# An antibody Fv against bacterial signal peptidase I

The target is bacterial signal peptidase I, possibly a single domain of it: MLFFYLVIYLFIGFCRYKVFKKAGREDAWAGFVPVYNAIVLSQIIKKPSWFFILFYVPFVFYYAYFVTGDKLGKGFGKGENSTVWGVIGLLTGLFVNMIAHAFGSDQFDSSAVPDETA

The starting Fv is: VH: EVQLQQSGPELEKPGASVKISCKASGYTFTVYHMNWVKQSNGKSLEWIGNIFPATGRTSYNQKFKGRATLTVDKSSSTAYMQLKSLTSEDSAVYYCARTNNQYEGMDYWGQGTTLTVSS VL: DIQMTQSPASLSASVGETVTITCRASKNVYYYLAWYQQKQGKSPQLLVYNANNLLEGVPSRFSGSGSGTQFSLKINSLQPEDFGSYYCQHHYNNLYTFGGGTKLEIK

Structure prediction before any mutation:
Amino acid sequence: MLFFYLVIYLFIGFCRYKVFKKAGREDAWAGFVPVYNAIVLSQIIKKPSWFFILFYVPFVFYYAYFVTGDKLGKGFGKGENSTVWGVIGLLTGLFVNMIAHAFGSDQFDSSAVPDETA
Amino acid sequence: EVQLQQSGPELEKPGASVKISCKASGYTFTVYHMNWVKQSNGKSLEWIGNIFPATGRTSYNQKFKGRATLTVDKSSSTAYMQLKSLTSEDSAVYYCARTNNQYEGMDYWGQGTTLTVSS
Amino acid sequence: DIQMTQSPASLSASVGETVTITCRASKNVYYYLAWYQQKQGKSPQLLVYNANNLLEGVPSRFSGSGSGTQFSLKINSLQPEDFGSYYCQHHYNNLYTFGGGTKLEIK
């Protein structure tokens, strides 16, 4: 039981690692670190670092997953289809998003992620 | 360990073209934007444009659009800036500079390439 | 287009003094502003990012402040190695504009 959870965690951690590397993070190893991976992800999508808290707030985490999926989609060149990736993020808790972006051929372009106005 | 090594000084005549190189080392070349910046009279700085090496996507300052062309060679981790239709006003020092994606600032700069355009 | 107005254009100060350089944007650039230092004969170096964050390795006597359209770089207890030129630069909407620069001379 614990072994399977560890394997799944390490796999998704590796997917996050690859996504963070594509985003040019020097701290891409954060993909394996609980909590810190959410902070790094918030920075990649150009949200304040405290945005990661929303992933742990009941009902609000649906919004956080959608926004993150959408903005990652924009960074990975999905353009008009980024909303679909927002929905996938909401429905899968970003699980499908991380796998797809980690192993896909698309490159991450930070200039395609809109600047935060707040 | 991050280093940006630019090509040497250039001397050109008005109307000619020049191509300046910037060789990157010490980091993953394809995941950071490369910027080009002009410094006139040792004082004013002007952003020329940038290129994303992974895709070749470019953005240009409107002032240089049509005259400047930014390219990369991913196999050699080298960025290039070509400037056409040179005038004496193009005499300046040109820098390449990497954008740090975390800070969205230019954290590493090349040593500069002096371009002299004389009639 | 967003214009960056930097003042003063030049400044002379003694070692140990505190100086402030200001930068004004013609439009709101929020916190998307950086400060650079350029020593004579050298390339520019990033000092401050996102208006008020010091890059690692930058002495704590440097501080950035401001948001929106008004920004400042403050240097406490000026040192001889602080001589040079300083530039502000916004990067709002992936466009980059530099201020006109401030030459800091140590008396």

Binder residues carry H: for the heavy chain or L: for the light chain, and target residues have no prefix. Numbering runs sequentially along each chain rather than following an antibody scheme. All structures and outcomes here are computed, and none has been tested experimentally.

## The site

The Fv spans the target's A23–E26 segment, the region around K46, and the acidic C-terminal stretch from Q107 onward. At the start, H:R57 forms a salt bridge with D109, H:H33 hydrogen-bonds to it, and H:F52 lies against F108 and D109. H:R98 pairs with E26 and H:E104 with K46, while the light chain gathers around D115–T117. Each variant is compared with its parent, the best design up to that point.

## Around D109, D115 and E26

The predicted effect of H:F52→L/H:A54→Q/H:R98→E/L:N94→K on affinity is severely detrimental. The parent residues touch F108 and D109, Q107, E26 and S111, respectively, but the variant has no reliable pose to inspect. Putting an acid in place of the arginine that pairs with E26 is a plausible cause, though no mutation can be singled out.

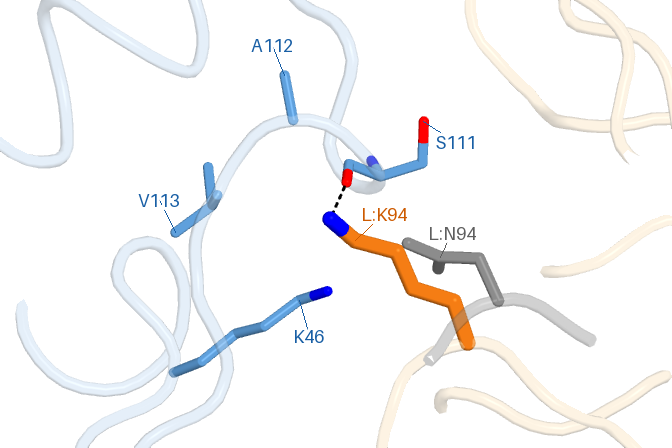
L:N94→K near target K46 and S111–V113, with the old side chain gray, the new one orange and target residues blue. The close-ups each come from a single predicted structure, whose polar contacts are dashed; some don't hold up in repeat predictions, and the text doesn't count them.

The L:Y92→F variant and the parent are predicted to bind about equally. The ring still rests on D115 and now reaches T117, while S111 trades a hydrogen bond with L:N94 for one with H:H33. The tyrosine hydroxyl appears dispensable, and the parent stays.

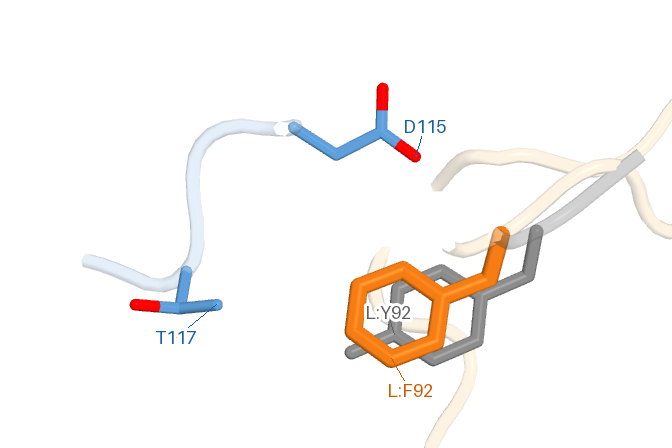
L:Y92→F beside target D115 and T117.

When H:R57→Y is introduced, modelled binding is greatly weakened. Tyrosine cannot reproduce the salt bridge to D109, and the complex no longer settles into a dependable pose. Since this is the only mutation, the charge pair looks like an anchor of the interface.

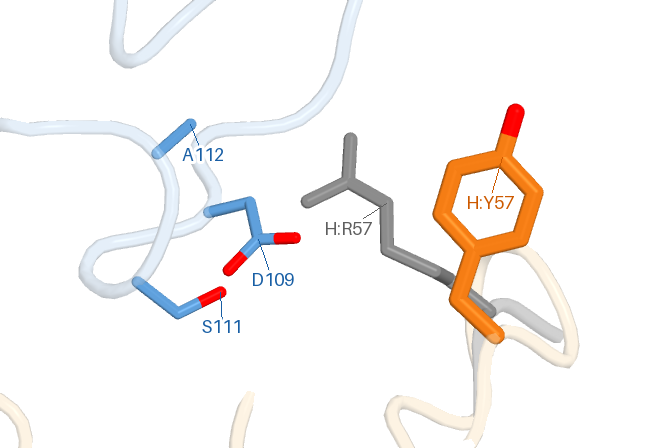
H:R57→Y near target D109, S111 and A112.

H:Y32→R moves predicted binding essentially nowhere. Arginine keeps the hydrogen bond to the G24 backbone and adds a salt bridge with E26. That acid already has a partner in H:R98, which may explain why another adds little. The mutation is not kept.

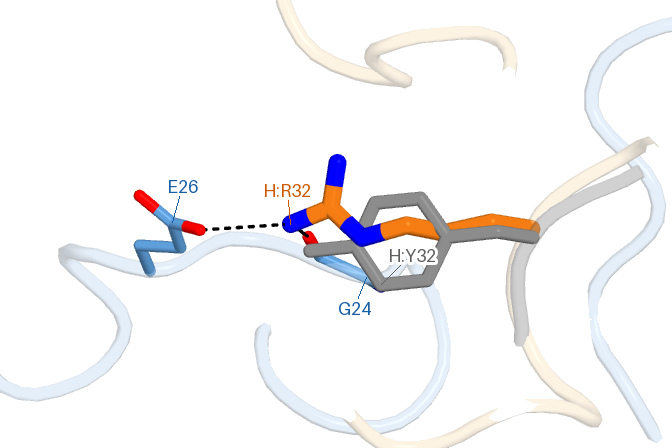
H:Y32→R with target G24 and E26.

## The light-chain loops and neighbouring CDR-H3

With L:Y32→R, the binder is expected to bind more strongly than the parent. The tyrosine's packing on D115 and E116 and its hydrogen bond to the E116 backbone give way to a salt bridge with D115. H:E104 no longer sits close to that like charge, and H:N100 and H:Q102 gain hydrogen bonds to E26, although H:D107 now approaches E26 and L:N94 loses its bond to S111. Giving D115 a positive partner probably helps, and this variant becomes the parent.

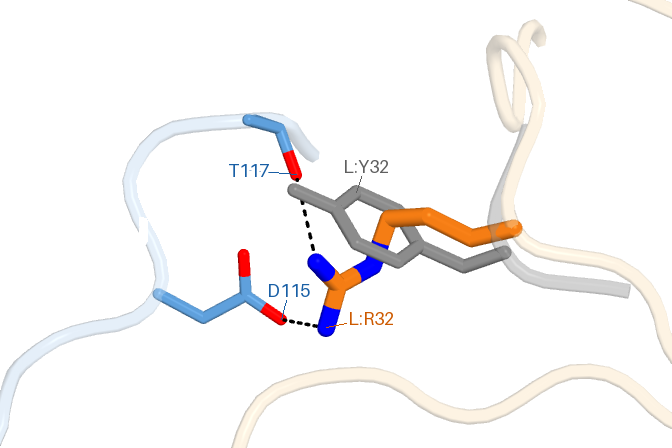
L:Y32→R near target D115 and T117, with the old binder laid onto the new pose.

The computed effect of L:Y30→T/L:H91→R/L:Y96→W on affinity is beneficial. Where L:H91 only grazes D115, arginine forms a salt bridge, despite lying near the positive K46. L:T30 gives up the tyrosine's packing on T117, and position L:96 has no lasting target contact with either ring. The new charge pair is the likeliest explanation, but it is not tested alone. All three mutations carry forward.

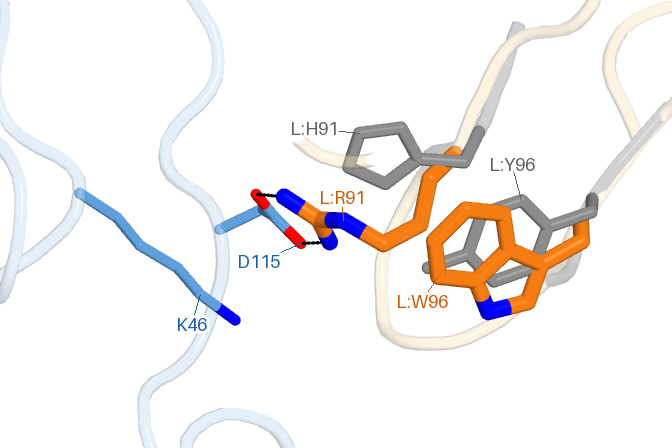
L:H91→R/L:Y96→W with target K46 and D115.

The H:A54→L/L:R32→N/L:N93→F variant is predicted to bind far more weakly than the parent. In that parent, H:A54 lies against Q107, L:R32 now only brushes K46, K47 and D115, and L:N93 hydrogen-bonds with D115. Bulky hydrophobic groups may fit poorly at H:54 or L:93, but without a trustworthy pose the cause remains open.

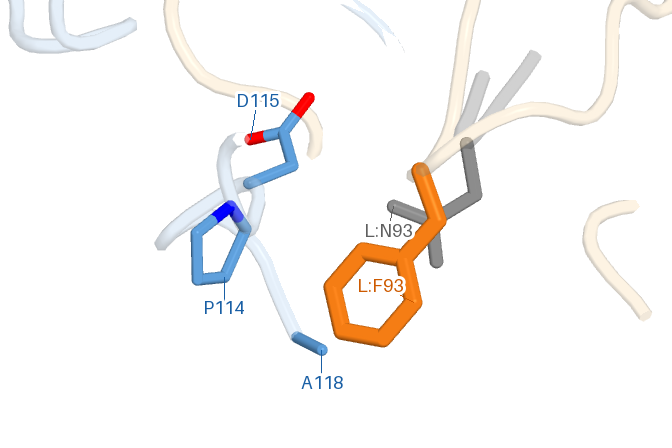
L:N93→F near target P114, D115 and A118.

Introducing H:G105→A leaves modelled binding essentially unchanged. Neither residue keeps contact with the target, and the loss of H:Y103 packing on E26 has no evident cost. The parent is retained.

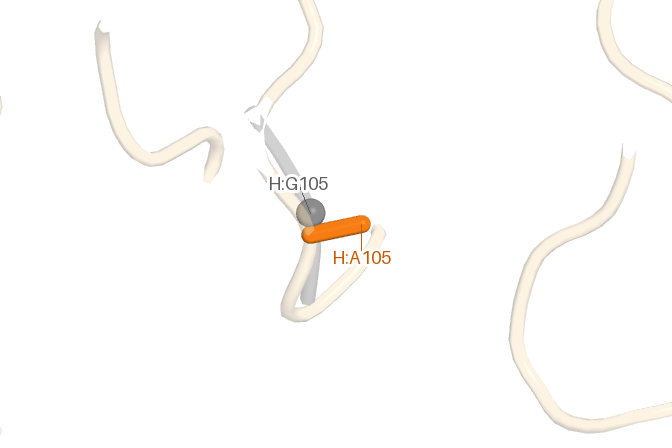
H:G105→A, with no target residue close enough to draw.

H:G105→A/L:N28→H/L:V29→I/L:R32→Y pushes predicted binding upward. The contacts do not explain this: L:H28 skims A118, the restored L:Y32 lightly touches K46 and D115, H:A105 and L:I29 make no lasting target contact, and H:Y103 again leaves E26. With L:R91 pairing with D115, the arginine at L:32 may have become redundant. All four mutations enter the parent.

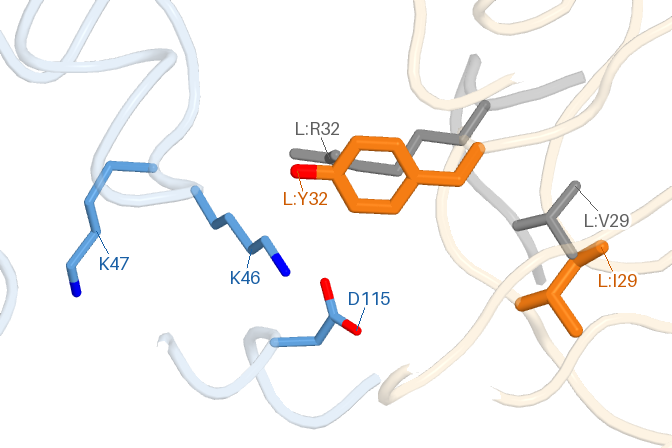
L:R32→Y/L:V29→I near target K46, K47 and D115.

## CDR-H2, CDR-H1 and the contacts along Q107–A118

With H:F52→L alone, the binder is expected to bind more weakly than the parent. Phenylalanine covers Q107, F108 and D109, whereas leucine reaches only D109. Hydrogen bonds from H:H33 to S111 and from H:N100 and H:Q102 to E26 also disappear, although H:R98 regains its salt bridge with E26. The broad, flat ring seems to supply coverage that a smaller branched side chain cannot.

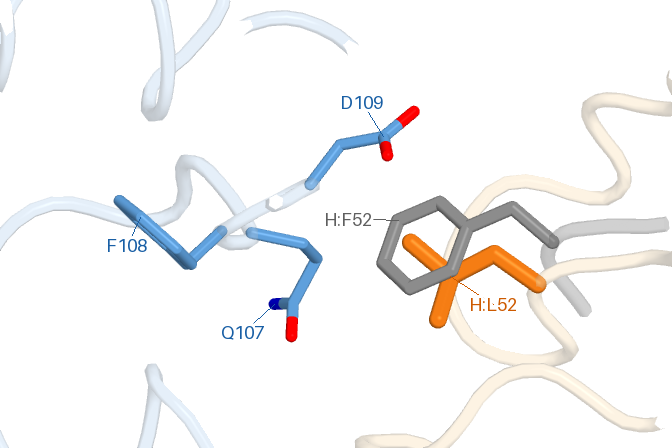
H:F52→L against target Q107, F108 and D109.

The predicted effect of L:Y31→F/L:R91→H/L:Y92→V/L:N93→S on affinity is detrimental. Histidine at L:91 loses the D115 salt bridge, and serine at L:93 keeps its own backbone hydrogen bond to D115 but drops the bond to that residue's backbone. L:V92 still packs on D115, L:F31 remains peripheral, and L:Y32 settles against K46. Weaker polar pairing with D115 is a reasonable reading, though the mutations are not separated.

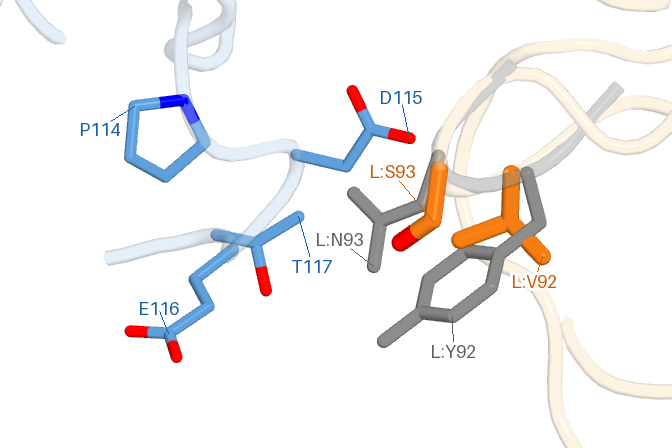
L:Y92→V/L:N93→S beside target P114–T117.

The H:Y32→H/H:F52→S/H:N100→R variant is computed to bind much more weakly than the parent. H:H32 loses the hydrogen bond and packing at G24, and H:S52 retains only a faint touch on D109. H:R100 turns a hydrogen bond with E26 into a salt bridge, and H:V31 and H:T55 pick up contacts with G24 and D109, evidently without compensating. The result fits a need for the ring at H:52, though the other mutations may contribute.

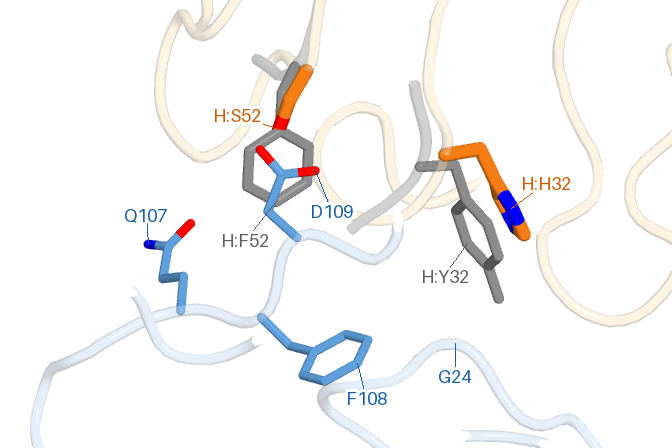
H:F52→S/H:Y32→H with target G24 and Q107–D109.

When L:T30→Y/L:Y92→F/L:N93→D is introduced, predicted binding is weakened. L:Y30 packs along E116–A118 and hydrogen-bonds to the A118 backbone, and L:F92 stays on D115. However, L:D93 loses the bond to the D115 backbone and places a negative charge beside that acid, which H:E104 also approaches again. Repulsion plausibly outweighs the added packing, particularly as L:Y92→F is neutral in an earlier parent.

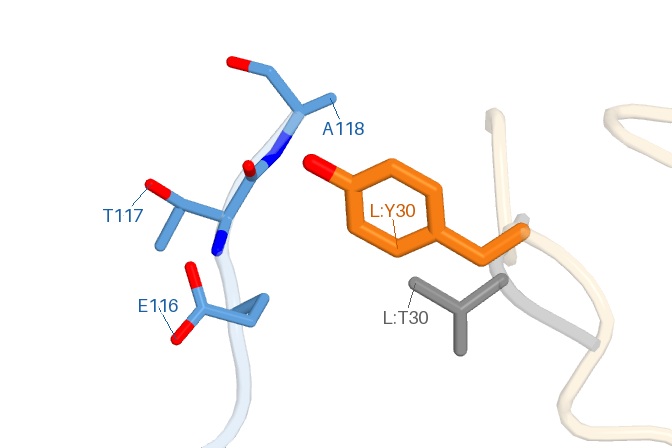
L:T30→Y along target E116, T117 and A118.

## The heavy chain near A23, K46 and Q107

H:N101→H/H:E104→S/L:T30→K pushes modelled binding downward. H:H101 rests on S110 in place of the asparagine's packing and hydrogen bond at A23. H:S104 loses the glutamate's slight contact with K46, and L:K30 only brushes E116 and T117, forming no salt bridge. Letting go of A23 may be the main cost, but that is not isolated.

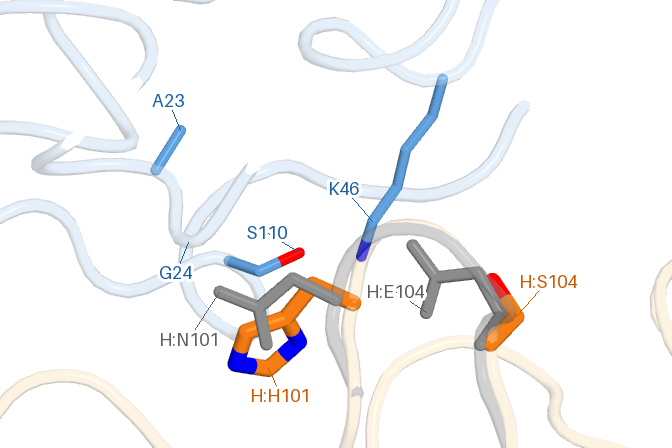
H:N101→H/H:E104→S near target A23, G24, K46 and S110.

With H:A54→S/H:E104→F, the binder is expected to bind more strongly than the parent. Serine turns packing on Q107 into a hydrogen bond, while phenylalanine lies against K46 and S110, where the glutamate was barely engaged. A ring can suit the aliphatic stem of a lysine, and this swap also removes an acid from the neighbourhood of D115. Among other shifts, H:Y32 gains a hydrogen bond to E26, H:V31 takes over packing on G24, and H:F52 releases Q107. Either mutation could account for the gain, and both are kept.

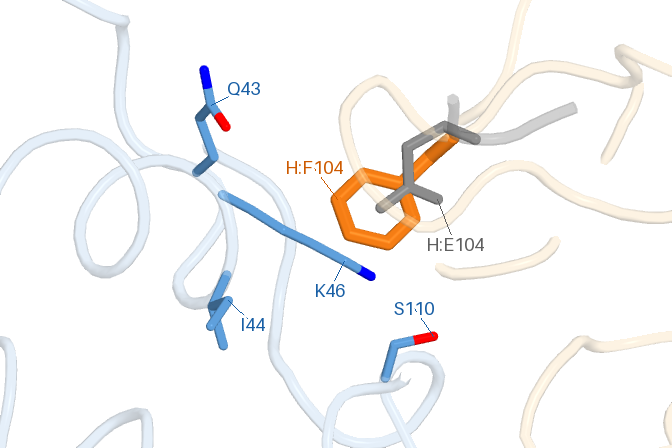
H:E104→F among target Q43, I44, K46 and S110.

## The resulting interface

This last variant is the best overall, with a confidently modelled interface and predicted binding far stronger than at the start. It carries H:A54→S/H:E104→F/H:G105→A and L:N28→H/L:V29→I/L:Y30→T/L:H91→R/L:Y96→W, with L:32 back to tyrosine.

Its sequence is: VH: EVQLQQSGPELEKPGASVKISCKASGYTFTVYHMNWVKQSNGKSLEWIGNIFPSTGRTSYNQKFKGRATLTVDKSSSTAYMQLKSLTSEDSAVYYCARTNNQYFAMDYWGQGTTLTVSS VL: DIQMTQSPASLSASVGETVTITCRASKHITYYLAWYQQKQGKSPQLLVYNANNLLEGVPSRFSGSGSGTQFSLKINSLQPEDFGSYYCQHRYNNLWTFGGGTKLEIK

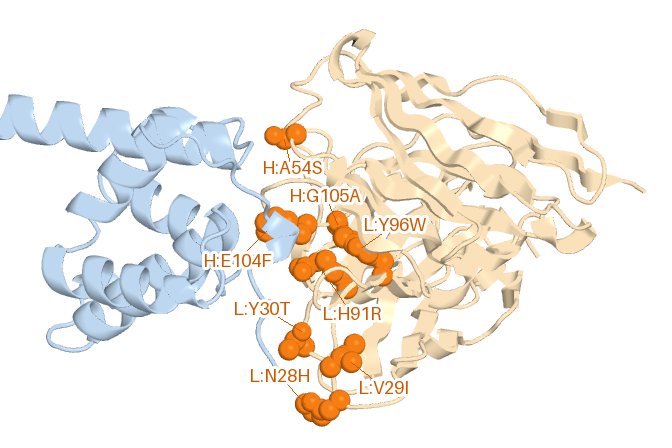
The whole final complex, with the target pale blue, the binder pale orange and side chains that differ from the start as orange spheres.

## What this target wants

The predictions favor a positive partner for each of D109 and D115. At D109, single mutations support keeping arginine at H:57 and phenylalanine at H:52, which also covers F108. At D115, they support a nearby arginine, first placed at L:32 and supplied in the best design by L:91, with a ring at L:92 and asparagine at L:93 alongside.

On the weaker evidence of combined mutations, the predictions also favor a small hydrogen-bonding residue at H:54 for Q107, an aromatic at H:104 for K46 and S110, and asparagine at H:101 for the backbone around A23 and G24. Tyrosine and arginine serve about equally at H:32.

They disfavor replacing H:R57 with tyrosine, shrinking H:F52 and, less certainly, placing acids beside D115 or E26. Extra contacts alone are a poor guide: neither added salt bridges to E26 nor more packing along E116–A118 comes with a predicted gain in these variants.